# Fitting a nanobody to a trypanosomatid peptidase inhibitor

The surface at the center of this story belongs to the inhibitor of cysteine peptidase from Trypanosomatidae. Picture a threonine-rich turn, a loop carrying arginine, proline and phenylalanine, and the edge of a beta strand. Our binder, a nanobody, lay across all three. Every structure and binding outcome here was computed, and none was measured.

The target sequence: MQPKMTAPLTMKDNNKCLSVRVGSTLEIHLEGNPTTGYTWTRVGFVGKEMLSDEHLEVTSKYTPKPVSGSMVGAGGSYTVFVKPLRKGQHAVQLVYARPFEGPKPDNERYTLHLNVE

The starting nanobody: DVQLVESGGGLVQAGGSLRLSCAASGFTFIDFAMYWGRQAPGKGREWVSDINGSGSEAYYASSVKGRFTISRDNAKNTLYLQMNNLKPEDTALYYCVKLVQINDQLRFVWGQGTQVTVSS

Co-folded model of the target and the binder:
């Protein structure tokens, strides 16, 4: 299999505007720690398992960091996959929140502005 | 193979108390936050409380804050919910919940549930 066409996006790309094609998949790598009860999820979708709508297909996974010894709560990486489904301007809005509490002003956030062609 | 087995439910009069337990297996318990959820008759599932892996931080839905206490015993792989001053609206099937990765997608796994019925 050929590798993905672009390097994964990270927190350094927060608030960027990107031009992408319908059906392309963006990989976003964000730091996180599920021992805290927080996860990266989509604004408006906090507490939901399904993160996709008619404009964006969104899924996520978590990869723990390997650690020496018995260190609890070492954290890891969330990978959020975003696939635009329709042309136009769309925002990807993510929030690091506890799954069943609505987003708060002090939650960490990540936004991409997509021009989908 | 994640297993979450709840117990401790029952019938109790309003104002009474119950303590729920959840026996967890198939994962390293202390490495994960744990959640309690519930489902009242004819309603959707509702978050009740959650606690971090070490047990040092706990959170509650506004409807139960001050009456319910979540805790965990990491040596026994057991999650607890102490429910005090129970009200009829607390009647529900109570679930132990964990975030799990299935097929590279994060999903919530809910246990079998334990029934709590609060009579007036």

Numbering runs sequentially along each chain, without an antibody scheme. At the start, the binder's Tyr35, in CDR1, hydrogen-bonded to the backbone of target Gly37, and its Asp50, in CDR2, formed a salt bridge with target Arg98. Binder Tyr35, Trp47 and Phe108 gathered around target Phe100, while CDR3 ran along the target strand from Ser60 to Tyr62. In each round, a script mutated the best design so far, which we'll call the baseline.

## Round 1: R107K

When R107K was modeled, the complex with the target was essentially unaffected. The binder's Arg107, in CDR3, only grazed target Glu49, and lysine kept the positive charge without making a lasting contact. There was apparently little to lose, and the baseline stayed.

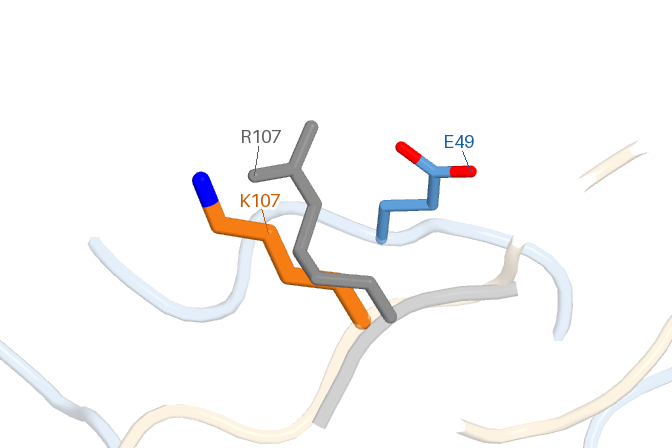
R107K is shown with the old side chain in gray, the new one in orange and target Glu49 in blue. Dashes in these pictures mark polar contacts in a single prediction; the description keeps to bonds found in a majority of the models.

## Round 2: I102V

Introducing I102V into the binder left its predicted affinity about the same. Neither isoleucine nor the smaller valine made steady contact with the target from this CDR3 position, so we kept isoleucine.

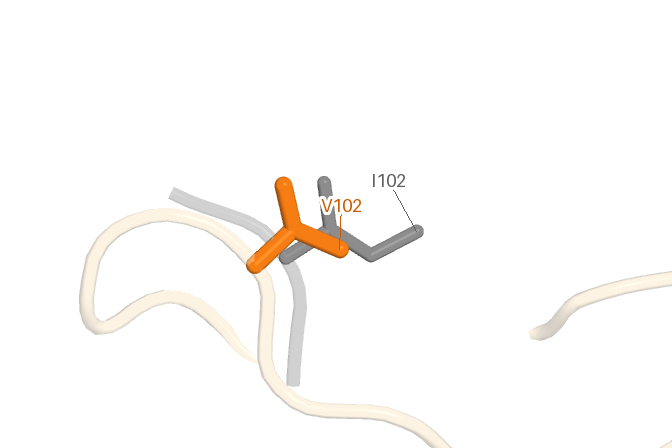
I102V is shown with no target residue near enough to draw.

## Round 3: S56G, Q105R and L106M

The predicted effect of S56G, Q105R and L106M on binding was negative. In the baseline, Ser56 of CDR2 had no regular partner, and Gln105 of CDR3 merely brushed target Thr59 and Ser60. Binder Leu106 did much more: its backbone hydrogen-bonded to that of target Ser60, and it nestled against Ser60, Lys61, Tyr62 and Tyr78.

The mutant could not be placed reliably on the target. Losing the leucine was a natural suspect, but the three mutations came together, and all were dropped.

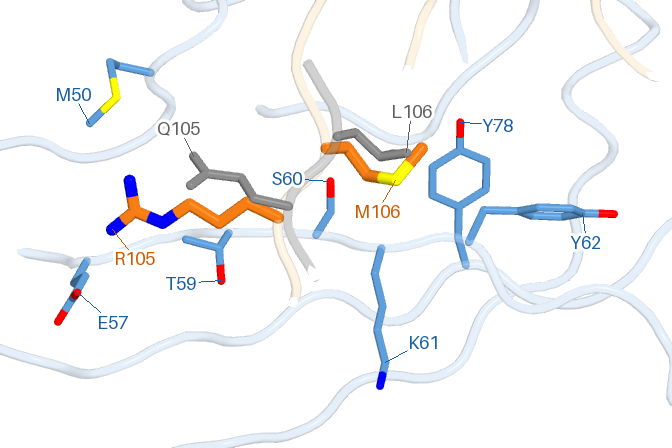
L106M and Q105R are shown among target residues including Thr59, Ser60, Lys61, Tyr62 and Tyr78.

## Round 4: N52D, Q105R and L106M

When N52D, Q105R and L106M were modeled, the complex was destabilized. This time the CDR2 mutation put a negative charge where binder Asn52 had rested on target Thr36. Again, no trustworthy arrangement emerged. The recurring CDR3 pair looked like the cause, although neither member had been isolated. The baseline held.

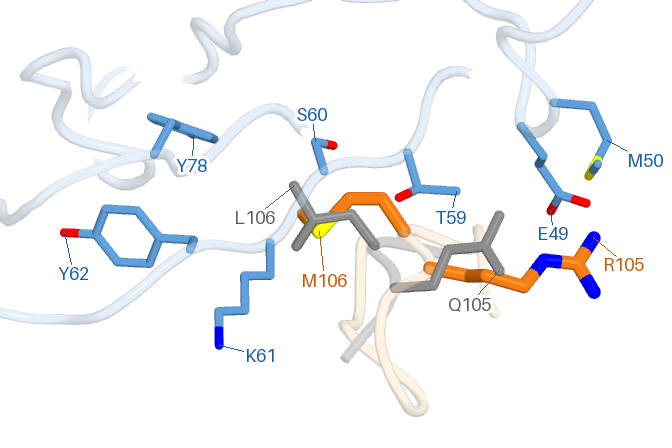
L106M and Q105R are shown near target residues including Glu49, Thr59, Ser60, Tyr62 and Tyr78.

## Round 5: L106T

Introducing L106T lowered the binder's predicted affinity. Here the leucine changed alone, and that was enough to leave the binding geometry uncertain. Threonine is shorter, more polar and branched next to the backbone, so it probably could not fill the space against target Tyr62 and Tyr78. We kept leucine.

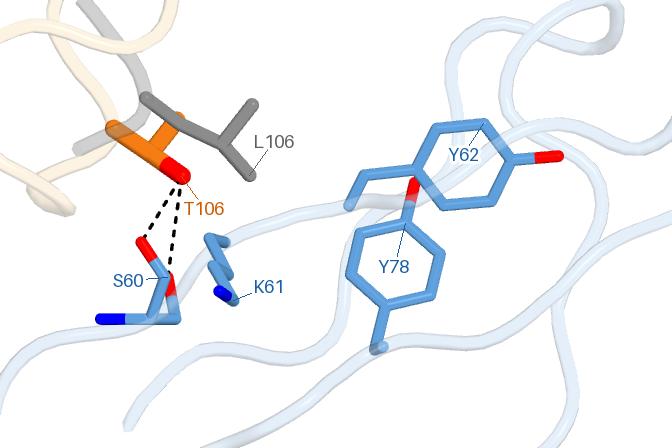
L106T is shown with target Ser60, Lys61, Tyr62 and Tyr78.

## Round 6: D104W

The computed effect of D104W on binding was negative. The binder's Asp104, in CDR3, had leaned against target Lys61, an acid beside a base. Tryptophan removed the charge and added considerable bulk. Either might have mattered, but without a dependable structure of the mutant complex we could not tell. Aspartate stayed.

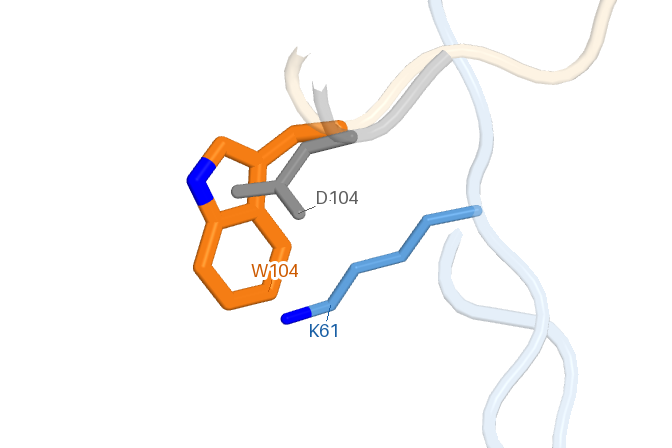
D104W is shown beside target Lys61.

## Round 7: N52Q

When N52Q was modeled, the complex was about as stable as before. The longer amide kept this CDR2 position against target Thr36 and added a hydrogen bond to its backbone. Meanwhile, binder Ile30 lost touch with target Val72. Notice that a new hydrogen bond brought no net gain, so the baseline was unchanged.

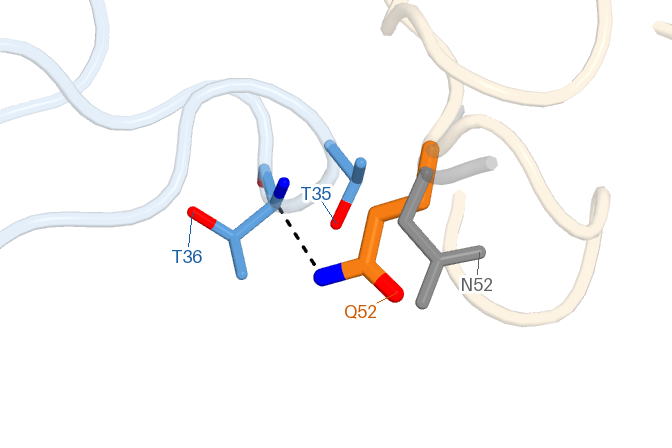
N52Q is shown with target Thr35 and Thr36.

## Round 8: Q101F

Introducing Q101F kept the predicted affinity roughly level. Gln101, in CDR3, had touched target Lys61 and hydrogen-bonded to the backbone of Tyr62. Phenylalanine gave up that bond and spread over target Ser60, Lys61, Tyr62 and Tyr78. Binder Phe108 also reached target Gly47, but binder Leu106 lost target Tyr78. It looked like an even trade, and we retained glutamine.

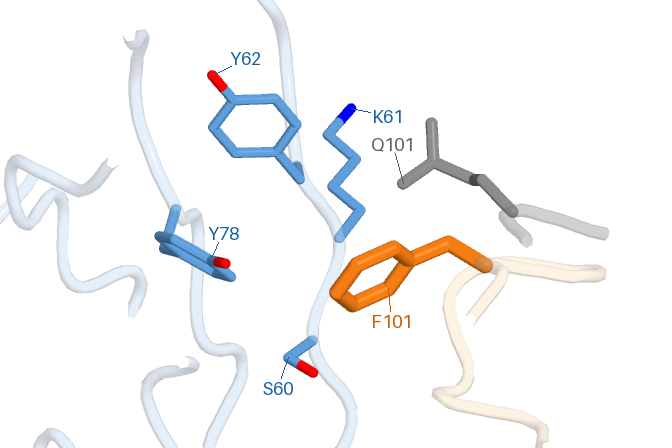
Q101F is shown against target Ser60, Lys61, Tyr62 and Tyr78.

## Round 9: F32L

The predicted effect of F32L on binding was positive. Phe32, in CDR1, had only skimmed target Thr35, whereas leucine settled on target Pro34. A smaller, more flexible hydrophobic side chain may have suited that nonpolar ring better.

Elsewhere, binder Trp47 picked up target Arg98 and Glu101, and binder Val97 met target Phe100, although binder Ile30 left target Val72. The benefit may therefore have included a broader reseating of the nanobody. This design became the baseline.

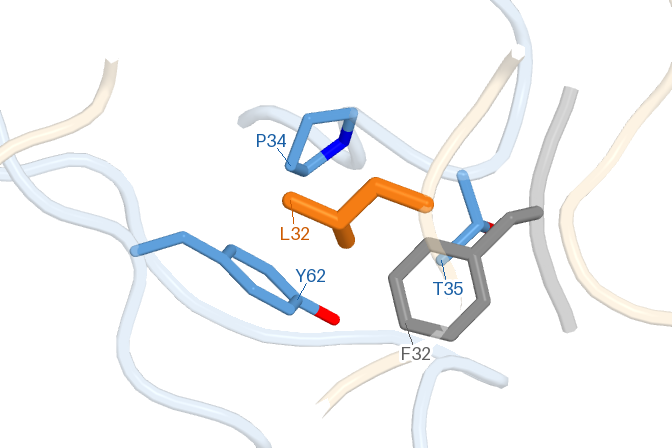
F32L is shown with target Pro34, Thr35 and Tyr62.

## Round 10: N52R

When N52R was modeled, the stability of the complex hardly changed. In our new baseline, binder Asn52 made only glancing contact with target Thr35. Arginine lay against target Thr36 but found no salt bridge for its charge, and it was not carried forward.

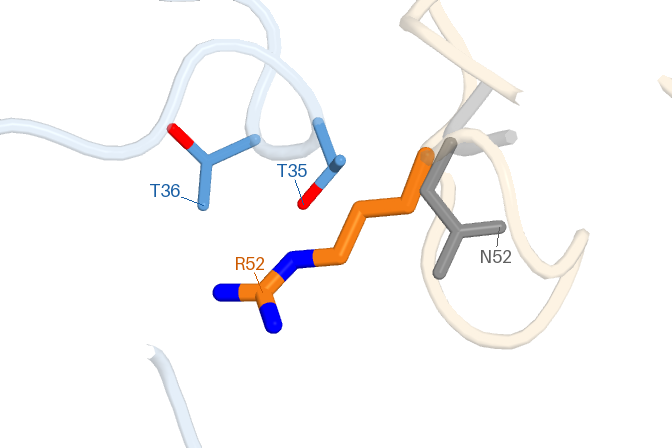
N52R is shown beside target Thr35 and Thr36.

## Round 11: Q105R

Introducing Q105R raised the binder's predicted affinity. Its Gln105 by now rested on target Thr59. Arginine kept that contact, added a hydrogen bond to Thr59 and reached target Phe81, plausibly thanks to its length and its hydrogen-donating tip.

Binder Tyr35 and Phe108 also closed on target Phe100, and binder Asn52 on target Thr36, while some contacts with target Gly37, Thr39 and Lys61 fell away. Q105R joined the baseline. Looking back, that made L106M the likelier problem in rounds 3 and 4, though the background had differed.

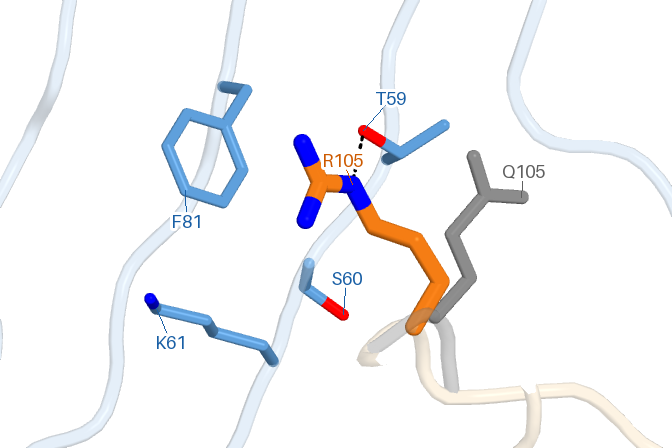
Q105R is shown with target Thr59, Ser60, Lys61 and Phe81.

## Round 12: N52S

The computed effect of N52S on binding was neutral. Asparagine had sat against target Thr36, while the shorter serine scarcely reached Thr35 and Thr36. Elsewhere, binder Phe29 met target Pro64. With glutamine, arginine and serine all tolerated, binder position 52 seemed undemanding. We kept asparagine.

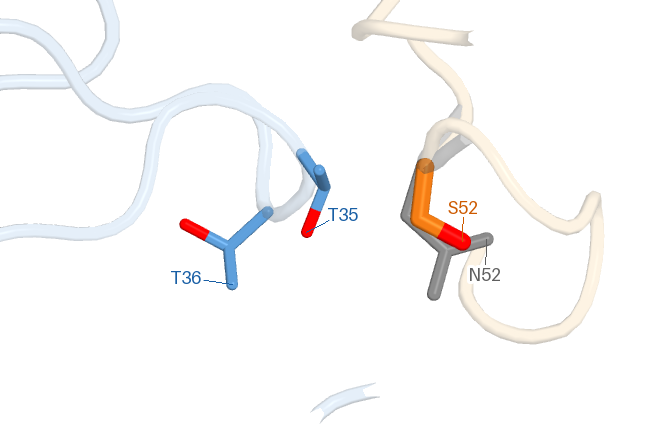
N52S is shown near target Thr35 and Thr36.

## Round 13: D50N

When D50N was modeled, the complex was destabilized. The salt bridge from binder Asp50 to target Arg98 gave way to hydrogen bonds with Arg98 and the backbone of target Thr36.

The surroundings shifted too. Among other changes, binder Tyr35 traded its contact with target Phe100 for Gly37, binder Arg45 reached Phe100, and binder Ile30 and Leu32 lost target Pro64 and Thr35, respectively. In this background, the gains apparently did not cover the losses, and the baseline stood.

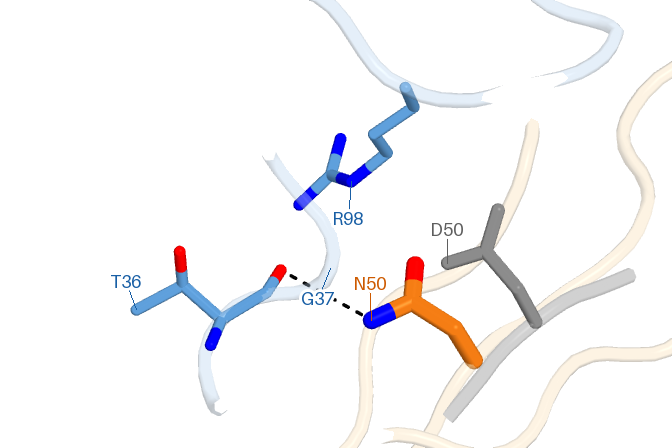
D50N is shown with target Thr36, Gly37 and Arg98.

## Round 14: M34D, D50N and R105I

Introducing M34D, D50N and R105I together raised the predicted affinity. Binder Asn50 made the same hydrogen bonds as in the previous round. Position 34, in CDR1, had no steady target contact before or after. Binder Ile105 gave up arginine's hold on target Thr59 and Phe81 and just brushed Ser60. The surrounding shifts largely repeated, but binder Leu32 now also reached target Tyr62.

Since D50N alone had been unfavorable, M34D, R105I or both must have tipped the balance, though the contacts did not really explain how. All three mutations entered the baseline.

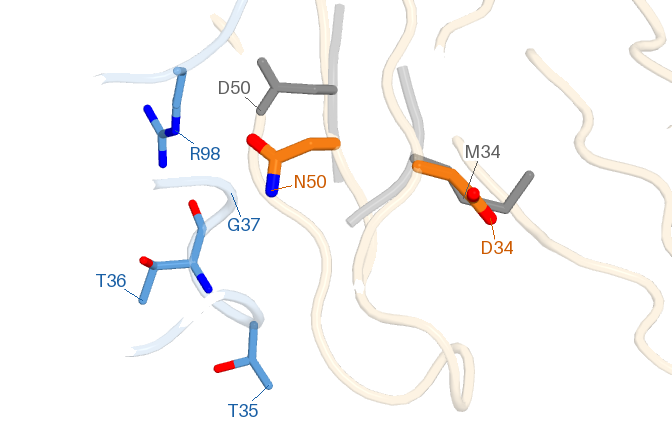
D50N and M34D are shown with target Thr35, Thr36, Gly37 and Arg98.

## Round 15: N50D, I102E and I105R

The predicted effect of N50D, I102E and I105R on binding was negative. Binder Asp50 recovered its salt bridge with target Arg98 but lost the bond to the Thr36 backbone. Binder Arg105 returned to target Thr59 without its earlier hydrogen bond, and binder Glu102 found no stable partner.

Perhaps extra acids were less welcome with Asp34 already in the binder, but no single mutation could be blamed. We discarded the set.

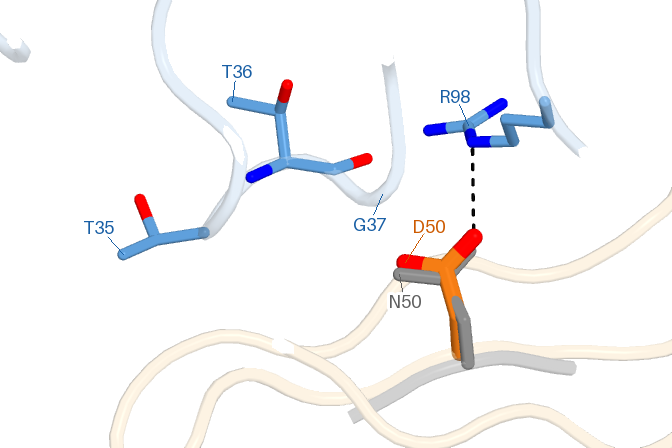
N50D is shown among target Thr35, Thr36, Gly37 and Arg98.

## Round 16: Y35W

When Y35W was modeled, the complex was destabilized. Tryptophan kept this CDR1 position against target Gly37 and Pro99 and added Phe100, while binder Ala33 met target Pro34. But tyrosine's hydrogen bond to the Gly37 backbone disappeared. So did the bonds from binder Asn50 to target Thr36 and Arg98, and the contact between binder Trp47 and target Glu101. The larger ring probably disrupted a close-fitting polar network. Tyrosine stayed.

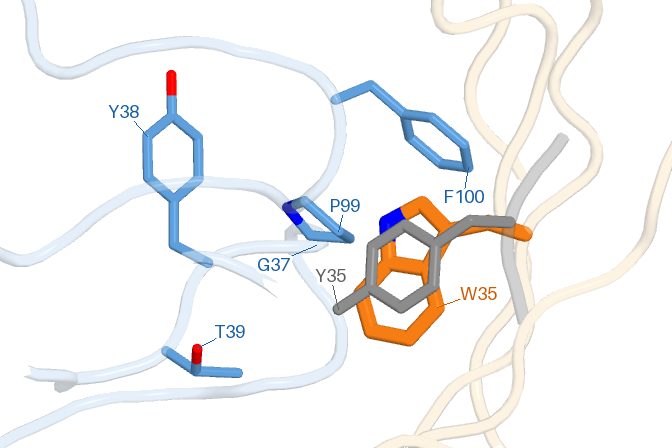
Y35W is shown with target Gly37, Tyr38, Thr39, Pro99 and Phe100.

## What this target wants from a binder

The best design came from round 14. It carried F32L, M34D, D50N and Q105I relative to the start, and it was predicted to bind far better, with a confidently modeled interface.

Its sequence: DVQLVESGGGLVQAGGSLRLSCAASGFTFIDLADYWGRQAPGKGREWVSNINGSGSEAYYASSVKGRFTISRDNAKNTLYLQMNNLKPEDTALYYCVKLVQINDILRFVWGQGTQVTVSS

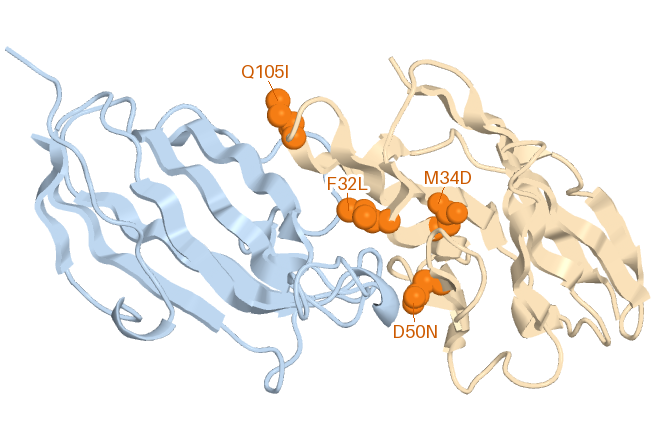
The whole final complex is shown with the target in pale blue, the binder in pale orange and the side chains changed from the start as orange spheres.

So what should you take away? First, the predictions favored a largely hydrophobic cradle for target Phe100, built from the binder's Val97 and its framework residues Arg45, Trp47, Tyr95 and Trp110, with binder Phe108 against target Pro99.

Second, along the target strand, they favored leucine at binder position 106, backbone-bonded to target Ser60, and aspartate at 104, beside target Lys61. Binder position 101 accepted either an amide or an aromatic ring.

Third, near the threonine-rich turn, they favored leucine at binder position 32, against target Pro34, and tyrosine at 35, hydrogen-bonded to target Gly37. Binder position 50 supplied a polar partner for target Arg98, but context mattered: asparagine came out ahead only alongside binder Asp34 and Ile105, while arginine at 105 had helped with Asp50 in place.

Finally, the predictions offered little reward for the single mutations tried at binder positions 52, 102 and 107. They argued against tryptophan at 35 or 104, and against replacing Leu106 with threonine or, less certainly, methionine.